# Designing a minibinder for the ribonuclease P protein component

The target is the ribonuclease P protein component from Marispirochaeta.

Target sequence: MRKSPTSLSRDERLRRRGDITSLFAAGKSVSGGALRLVYRSNGSDTSRLLVTLRRKFGTAVERNRARRLVKEAYRIQKSNIRSGYDIGFVVYQKSMSYTETAEAMLSLLKRAGLYEN

Starting binder: QEEDEGMSLEDLIQMLIDFLNIMVAMENGEMDPGDVDEEEYDEKAAETMLEEAKQRLLRRIRRKARAQQ

All structures here are predicted, and each verdict on binding is computed from them, not measured.

## Asp11Ser + Asp18Asn + Arg56Ala

This mutant is predicted to bind far worse than its parent, the starting binder, and cannot be placed reliably. In the parent, Asp11 and Asp18 form salt bridges with target Arg36, which neutral replacements cannot do. Binder Arg56 also gives up the side chain that meets target Ala26.

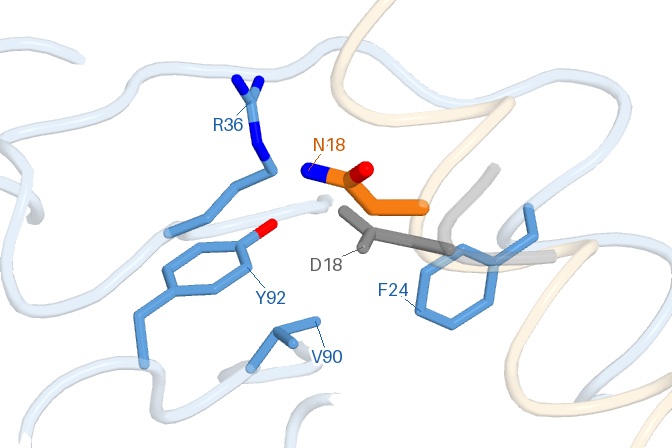
Asp18Asn overlaid on the parent's pose near Phe24, Arg36, Val90 and Tyr92, with the old side chain gray, the new one orange and target residues blue. Each close-up shows one of several predicted models, with close polar atoms joined by dashes; the discussion ignores those that don't recur across predictions.

## Asp18Lys + Met23His + Asp37Trp

Predicted binding falls sharply, again without a dependable pose. Lys18 would bring positive charge toward target Arg36, while Trp37 cannot keep the salt bridge to target Arg15. Binder Met23 only grazes the target, so the charge changes seem likelier causes.

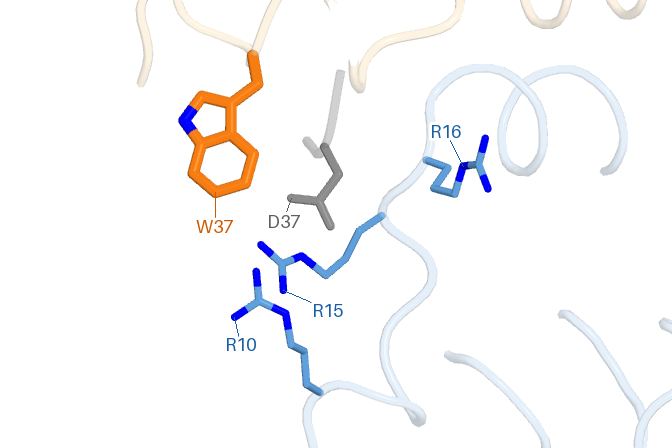
Asp37Trp overlaid on the parent's pose near target Arg10, Arg15 and Arg16.

## Phe19Leu + Gly34Asp

The pair is predicted to boost binding, and this mutant becomes the parent. In helix 1, Leu19 keeps phenylalanine's contacts with target Thr21 and Phe24 and adds Ala25. In the binder's loop, Asp34 gains a backbone hydrogen bond with target Arg15. Either change could be responsible.

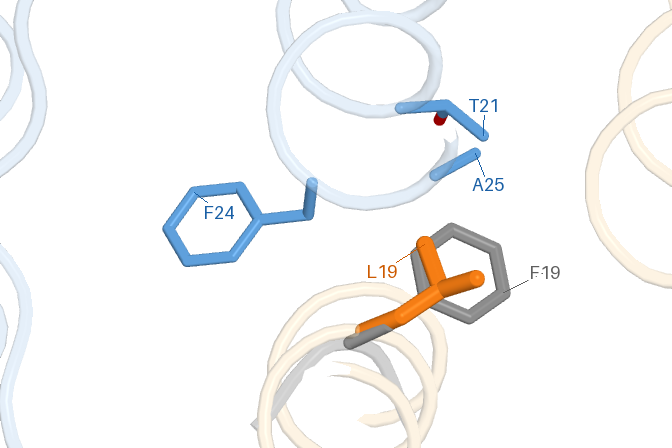
Phe19Leu beside target Thr21, Phe24 and Ala25.

## Met15Gly + Tyr41His

These mutations are predicted to diminish binding. Binder Met15 covers target Phe24, Gly27, Ser29 and Val38; glycine leaves this patch almost bare and may loosen helix 1. Binder His41 loses tyrosine's hydrogen bond to target Thr21 and scarcely reaches Arg17.

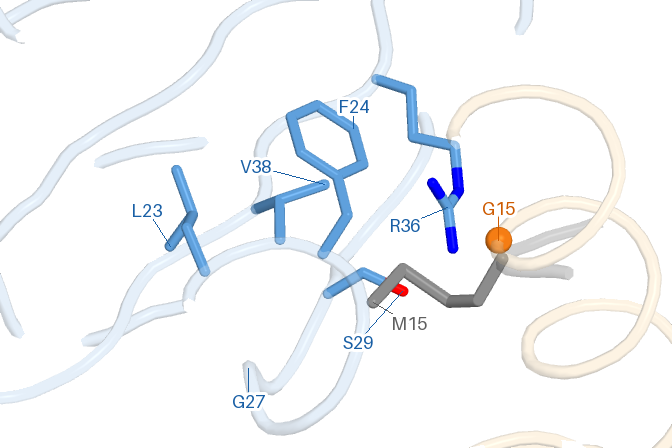
Met15Gly near target Phe24, Gly27, Ser29 and Val38.

## Leu19Ala + Glu38Met

The mutant is predicted to bind much worse. Binder Ala19 retains target Phe24 but falls short of Thr21 and Ala25. Neither residue at binder position 38 engages the target steadily, so lost nonpolar contact at 19 is the probable cause.

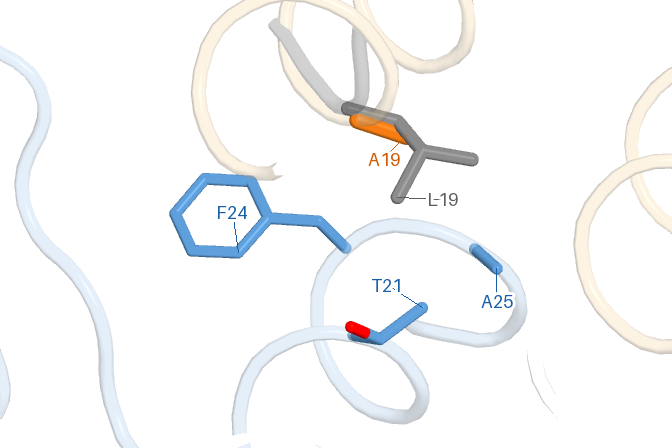
Leu19Ala beside target Thr21, Phe24 and Ala25.

## Gln14Met + Asp37Glu

Predicted binding is essentially unchanged, and the parent stays. Binder Met14 still lies against target Arg36 and Tyr92, without glutamine's hydrogen bond. Binder Glu37 loses salt bridges to target Arg10 and Arg15 but keeps the backbone pairing with Arg15. The lost bonds appear dispensable.

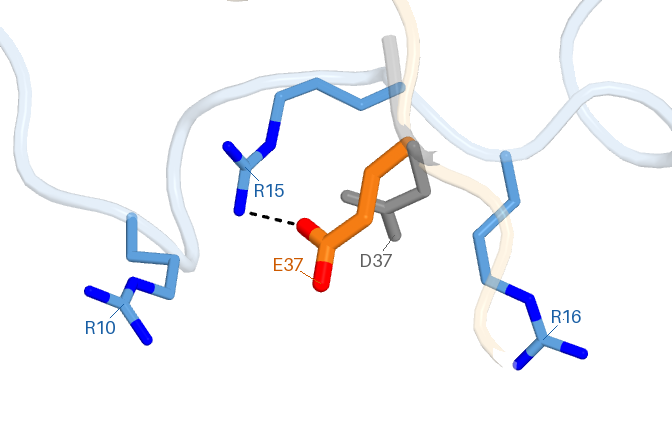
Asp37Glu near target Arg10, Arg15 and Arg16.

## Met15Ile + Val36Ile + Leu50Glu

This combination is predicted to bind about as well as the parent and is not kept. Binder Ile15 covers less than methionine but retains target Phe24 and Ser29, while binder Ile36, like valine, touches target Arg17. In helix 2, Glu50 adds a salt bridge to that arginine, possibly offsetting losses elsewhere.

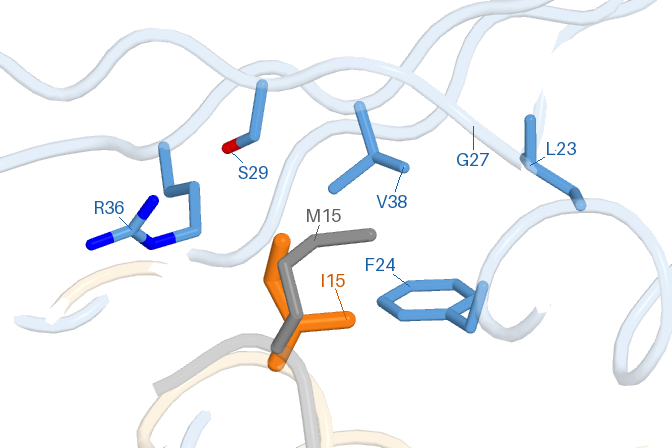
Met15Ile near target Phe24, Gly27, Ser29 and Val38.

## Met31Glu + Val36Ile

Again predicted binding holds level, and the parent stays. Binder Glu31 hydrogen-bonds to target Thr52, which methionine only brushes, while binder Ile36 slips off target Arg17. An added hydrogen bond need not bring a net gain.

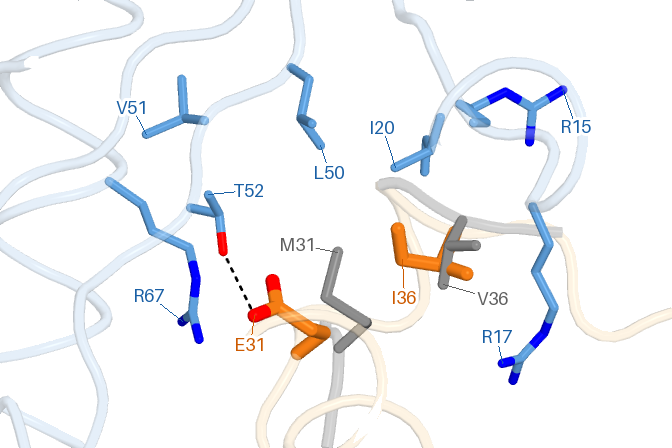
Met31Glu and Val36Ile near target Arg15, Arg17, Ile20 and Thr52.

## Met15Trp + Arg56Ala

Together these are predicted to diminish binding greatly. Binder Trp15 meets target Ser29 and Arg36 but leaves Phe24, as does binder Asp18, suggesting the ring is too bulky. Binder Ala56 also forfeits arginine's hydrogen bonds to the target backbone at Ala25, Ala26 and Gly27.

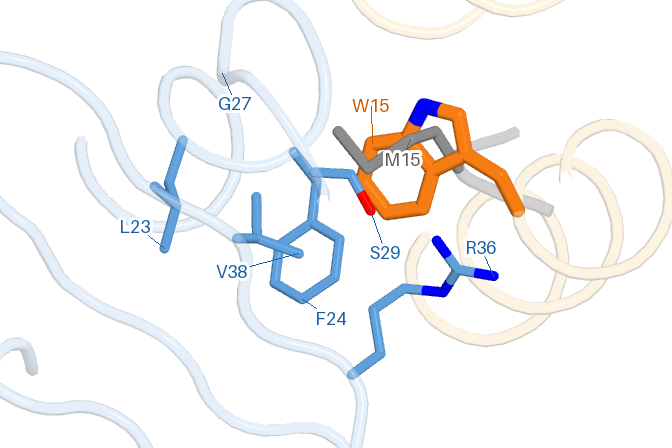
Met15Trp near target Phe24, Ser29, Arg36 and Val38.

## Leu19Ala + Met26Gln + Tyr41His

This mutant is predicted to bind far worse, and its placement is uncertain. In the parent, Leu19, Met26 and Tyr41 together cover the target helix bearing Arg17, Ile20, Thr21 and Phe24. Smaller or more polar replacements probably weaken that cover.

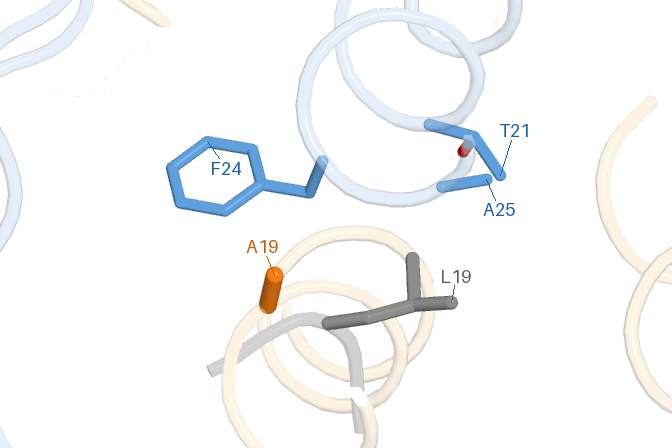
Leu19Ala overlaid on the parent's pose beside target Thr21, Phe24 and Ala25.

## Leu19Phe + Asp42Glu

Binding is predicted to drop steeply. Binder Phe19 keeps target Thr21 and Phe24 but loses Ala25, and binder position 42 stays off the interface. Leucine may fit better than the rigid ring, though the contacts hardly explain so large a loss.

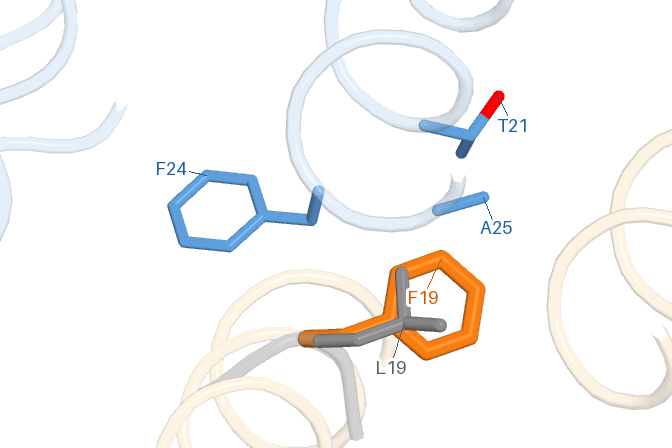
Leu19Phe beside target Thr21, Phe24 and Ala25.

## Leu19Phe + Ala53Asp

The mutant is predicted to bind worse. Binder Phe19 again misses target Ala25. Binder Asp53 keeps alanine's contact with that residue and adds hydrogen bonds to target Thr21 and the Ser22 backbone, yet these do not rescue it. A second decline with Phe19 strengthens the case for leucine.

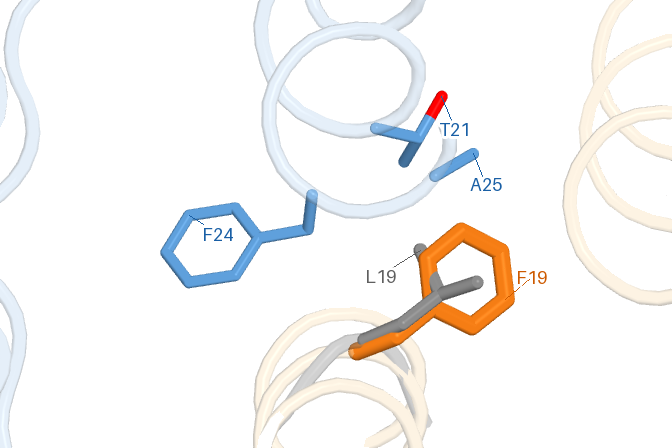
Leu19Phe with target Thr21, Phe24 and Ala25.

## Met26Gln + Met31Ile + Asp35Gln

A large loss of binding is predicted. Binder Gln26 keeps target Arg17 but loses Ile20 and a backbone hydrogen bond, and binder Ile31 makes no lasting contact. Binder Gln35 trades a salt bridge with target Lys71 for hydrogen bonds to the target backbone at Leu14 and Leu49, possibly a poor exchange on so basic a surface.

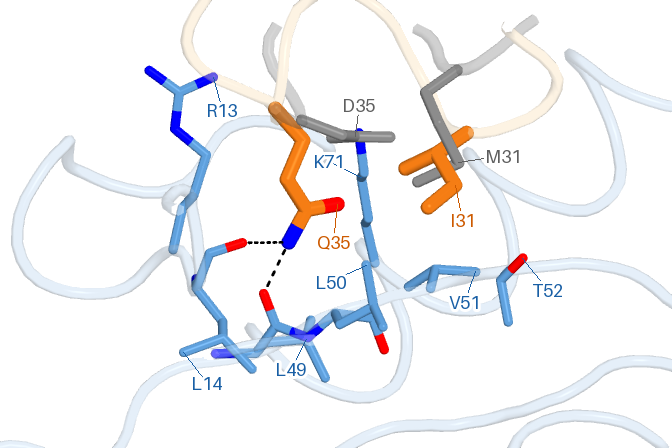
Asp35Gln and Met31Ile near target Leu14, Leu49, Leu50, Thr52 and Lys71.

## Val24Arg + Asp37Glu + Ala53Asp

The trio is predicted to diminish binding. Replacing a valine that hardly meets the target, Arg24 sets positive charge beside target Arg55, so repulsion is plausible. Binder Glu37 again loses its salt bridges, which was tolerated before, and binder Asp53 again hydrogen-bonds to target Thr21 and Ser22.

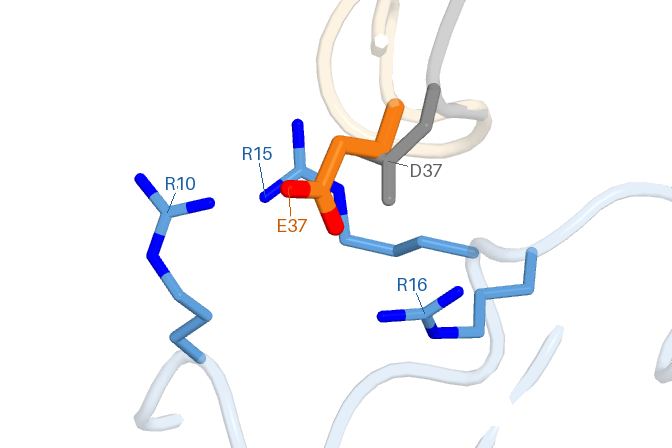
Asp37Glu with target Arg10, Arg15 and Arg16.

## Asp11Glu + Asp18Val + Leu19Ile

This mutant is predicted to bind much worse and has no trustworthy pose. Valine cannot reproduce binder Asp18's salt bridge to target Arg36 or hydrogen bond to Tyr92. Binder Glu11 lengthens the other acid facing Arg36, and beta-branched Val18 and Ile19 may strain helix 1.

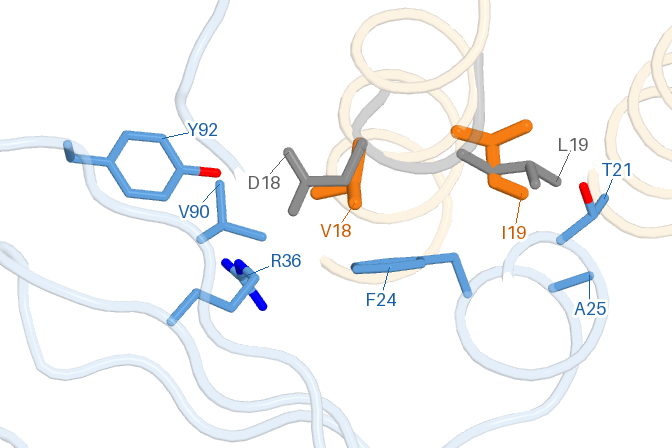
Asp18Val and Leu19Ile overlaid on the parent's pose near target Thr21, Phe24, Arg36 and Tyr92.

## Asp11Ser + Asp32Glu

The pair is predicted to diminish binding severely. Binder Glu32 preserves aspartate's salt bridge to target Arg67, whereas binder Ser11 loses the bridge to target Arg36 and only skims it. This points to the charge at position 11.

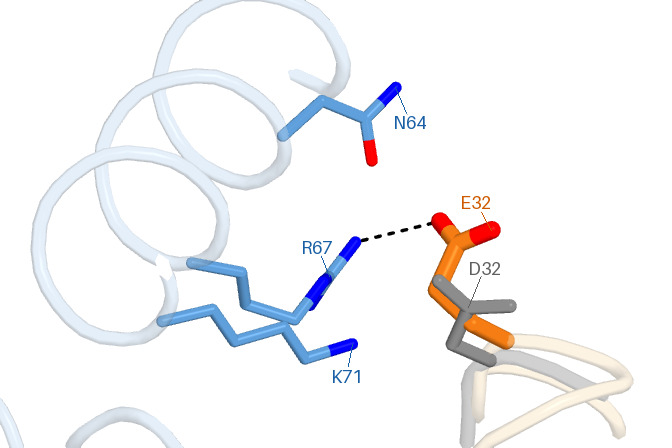
Asp32Glu near target Asn64, Arg67 and Lys71.

## Asn21Asp + Met26Tyr + Leu50Phe

This mutant is predicted to bind better and becomes the parent. Where asparagine simply rests against target Arg55, binder Asp21 adds a salt bridge and a hydrogen bond to its backbone. Binder Phe50 reaches target Thr21, which leucine does not hold steadily. Binder Tyr26 keeps target Arg17 but, like Gln26, loses Ile20 and the backbone hydrogen bond, so those losses alone cannot explain the glutamine results. No mutant separates the three changes.

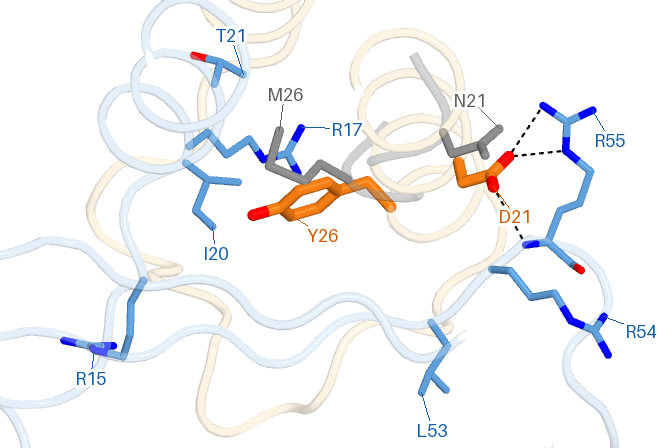
Met26Tyr and Asn21Asp near target Arg17, Ile20, Thr21 and Arg55.

## The best design

The best design carries Phe19Leu + Asn21Asp + Met26Tyr + Gly34Asp + Leu50Phe. It is predicted to bind far better than the starting binder, with a confidently modelled interface.

Final binder: QEEDEGMSLEDLIQMLIDLLDIMVAYENGEMDPDDVDEEEYDEKAAETMFEEAKQRLLRRIRRKARAQQ

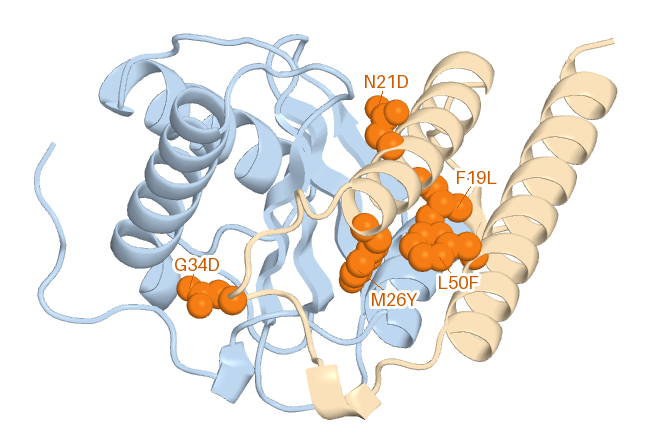
The final complex, with the target pale blue, the binder pale orange and side chains that differ from the start as orange spheres.

## What this target wants from a binder

The predictions favor a helix that covers target Phe24 with medium-sized nonpolar side chains: methionine or isoleucine at binder position 15, leucine at 19 and the unaltered Ile22. Binder methionine or tyrosine at 26 and Tyr41 cover target Arg17. From helix 2, Phe50 meets target Thr21, while Arg56 and Arg60 engage the target around Ala25.

Around this core, they favor acids facing the target's basic residues: binder Asp11 and Asp18 near target Arg36 and Tyr92, Asp21 at target Arg55, and the loop's Asp32 and Asp35 near target Arg67 and Lys71.

The predictions argue against removing the acids at binder positions 11 and 18, placing positive charge beside target arginines, and using glycine or tryptophan at 15, alanine or phenylalanine at 19, glutamine at 26 or alanine at 56. Since mutations always came in groups, each single-position preference remains an inference.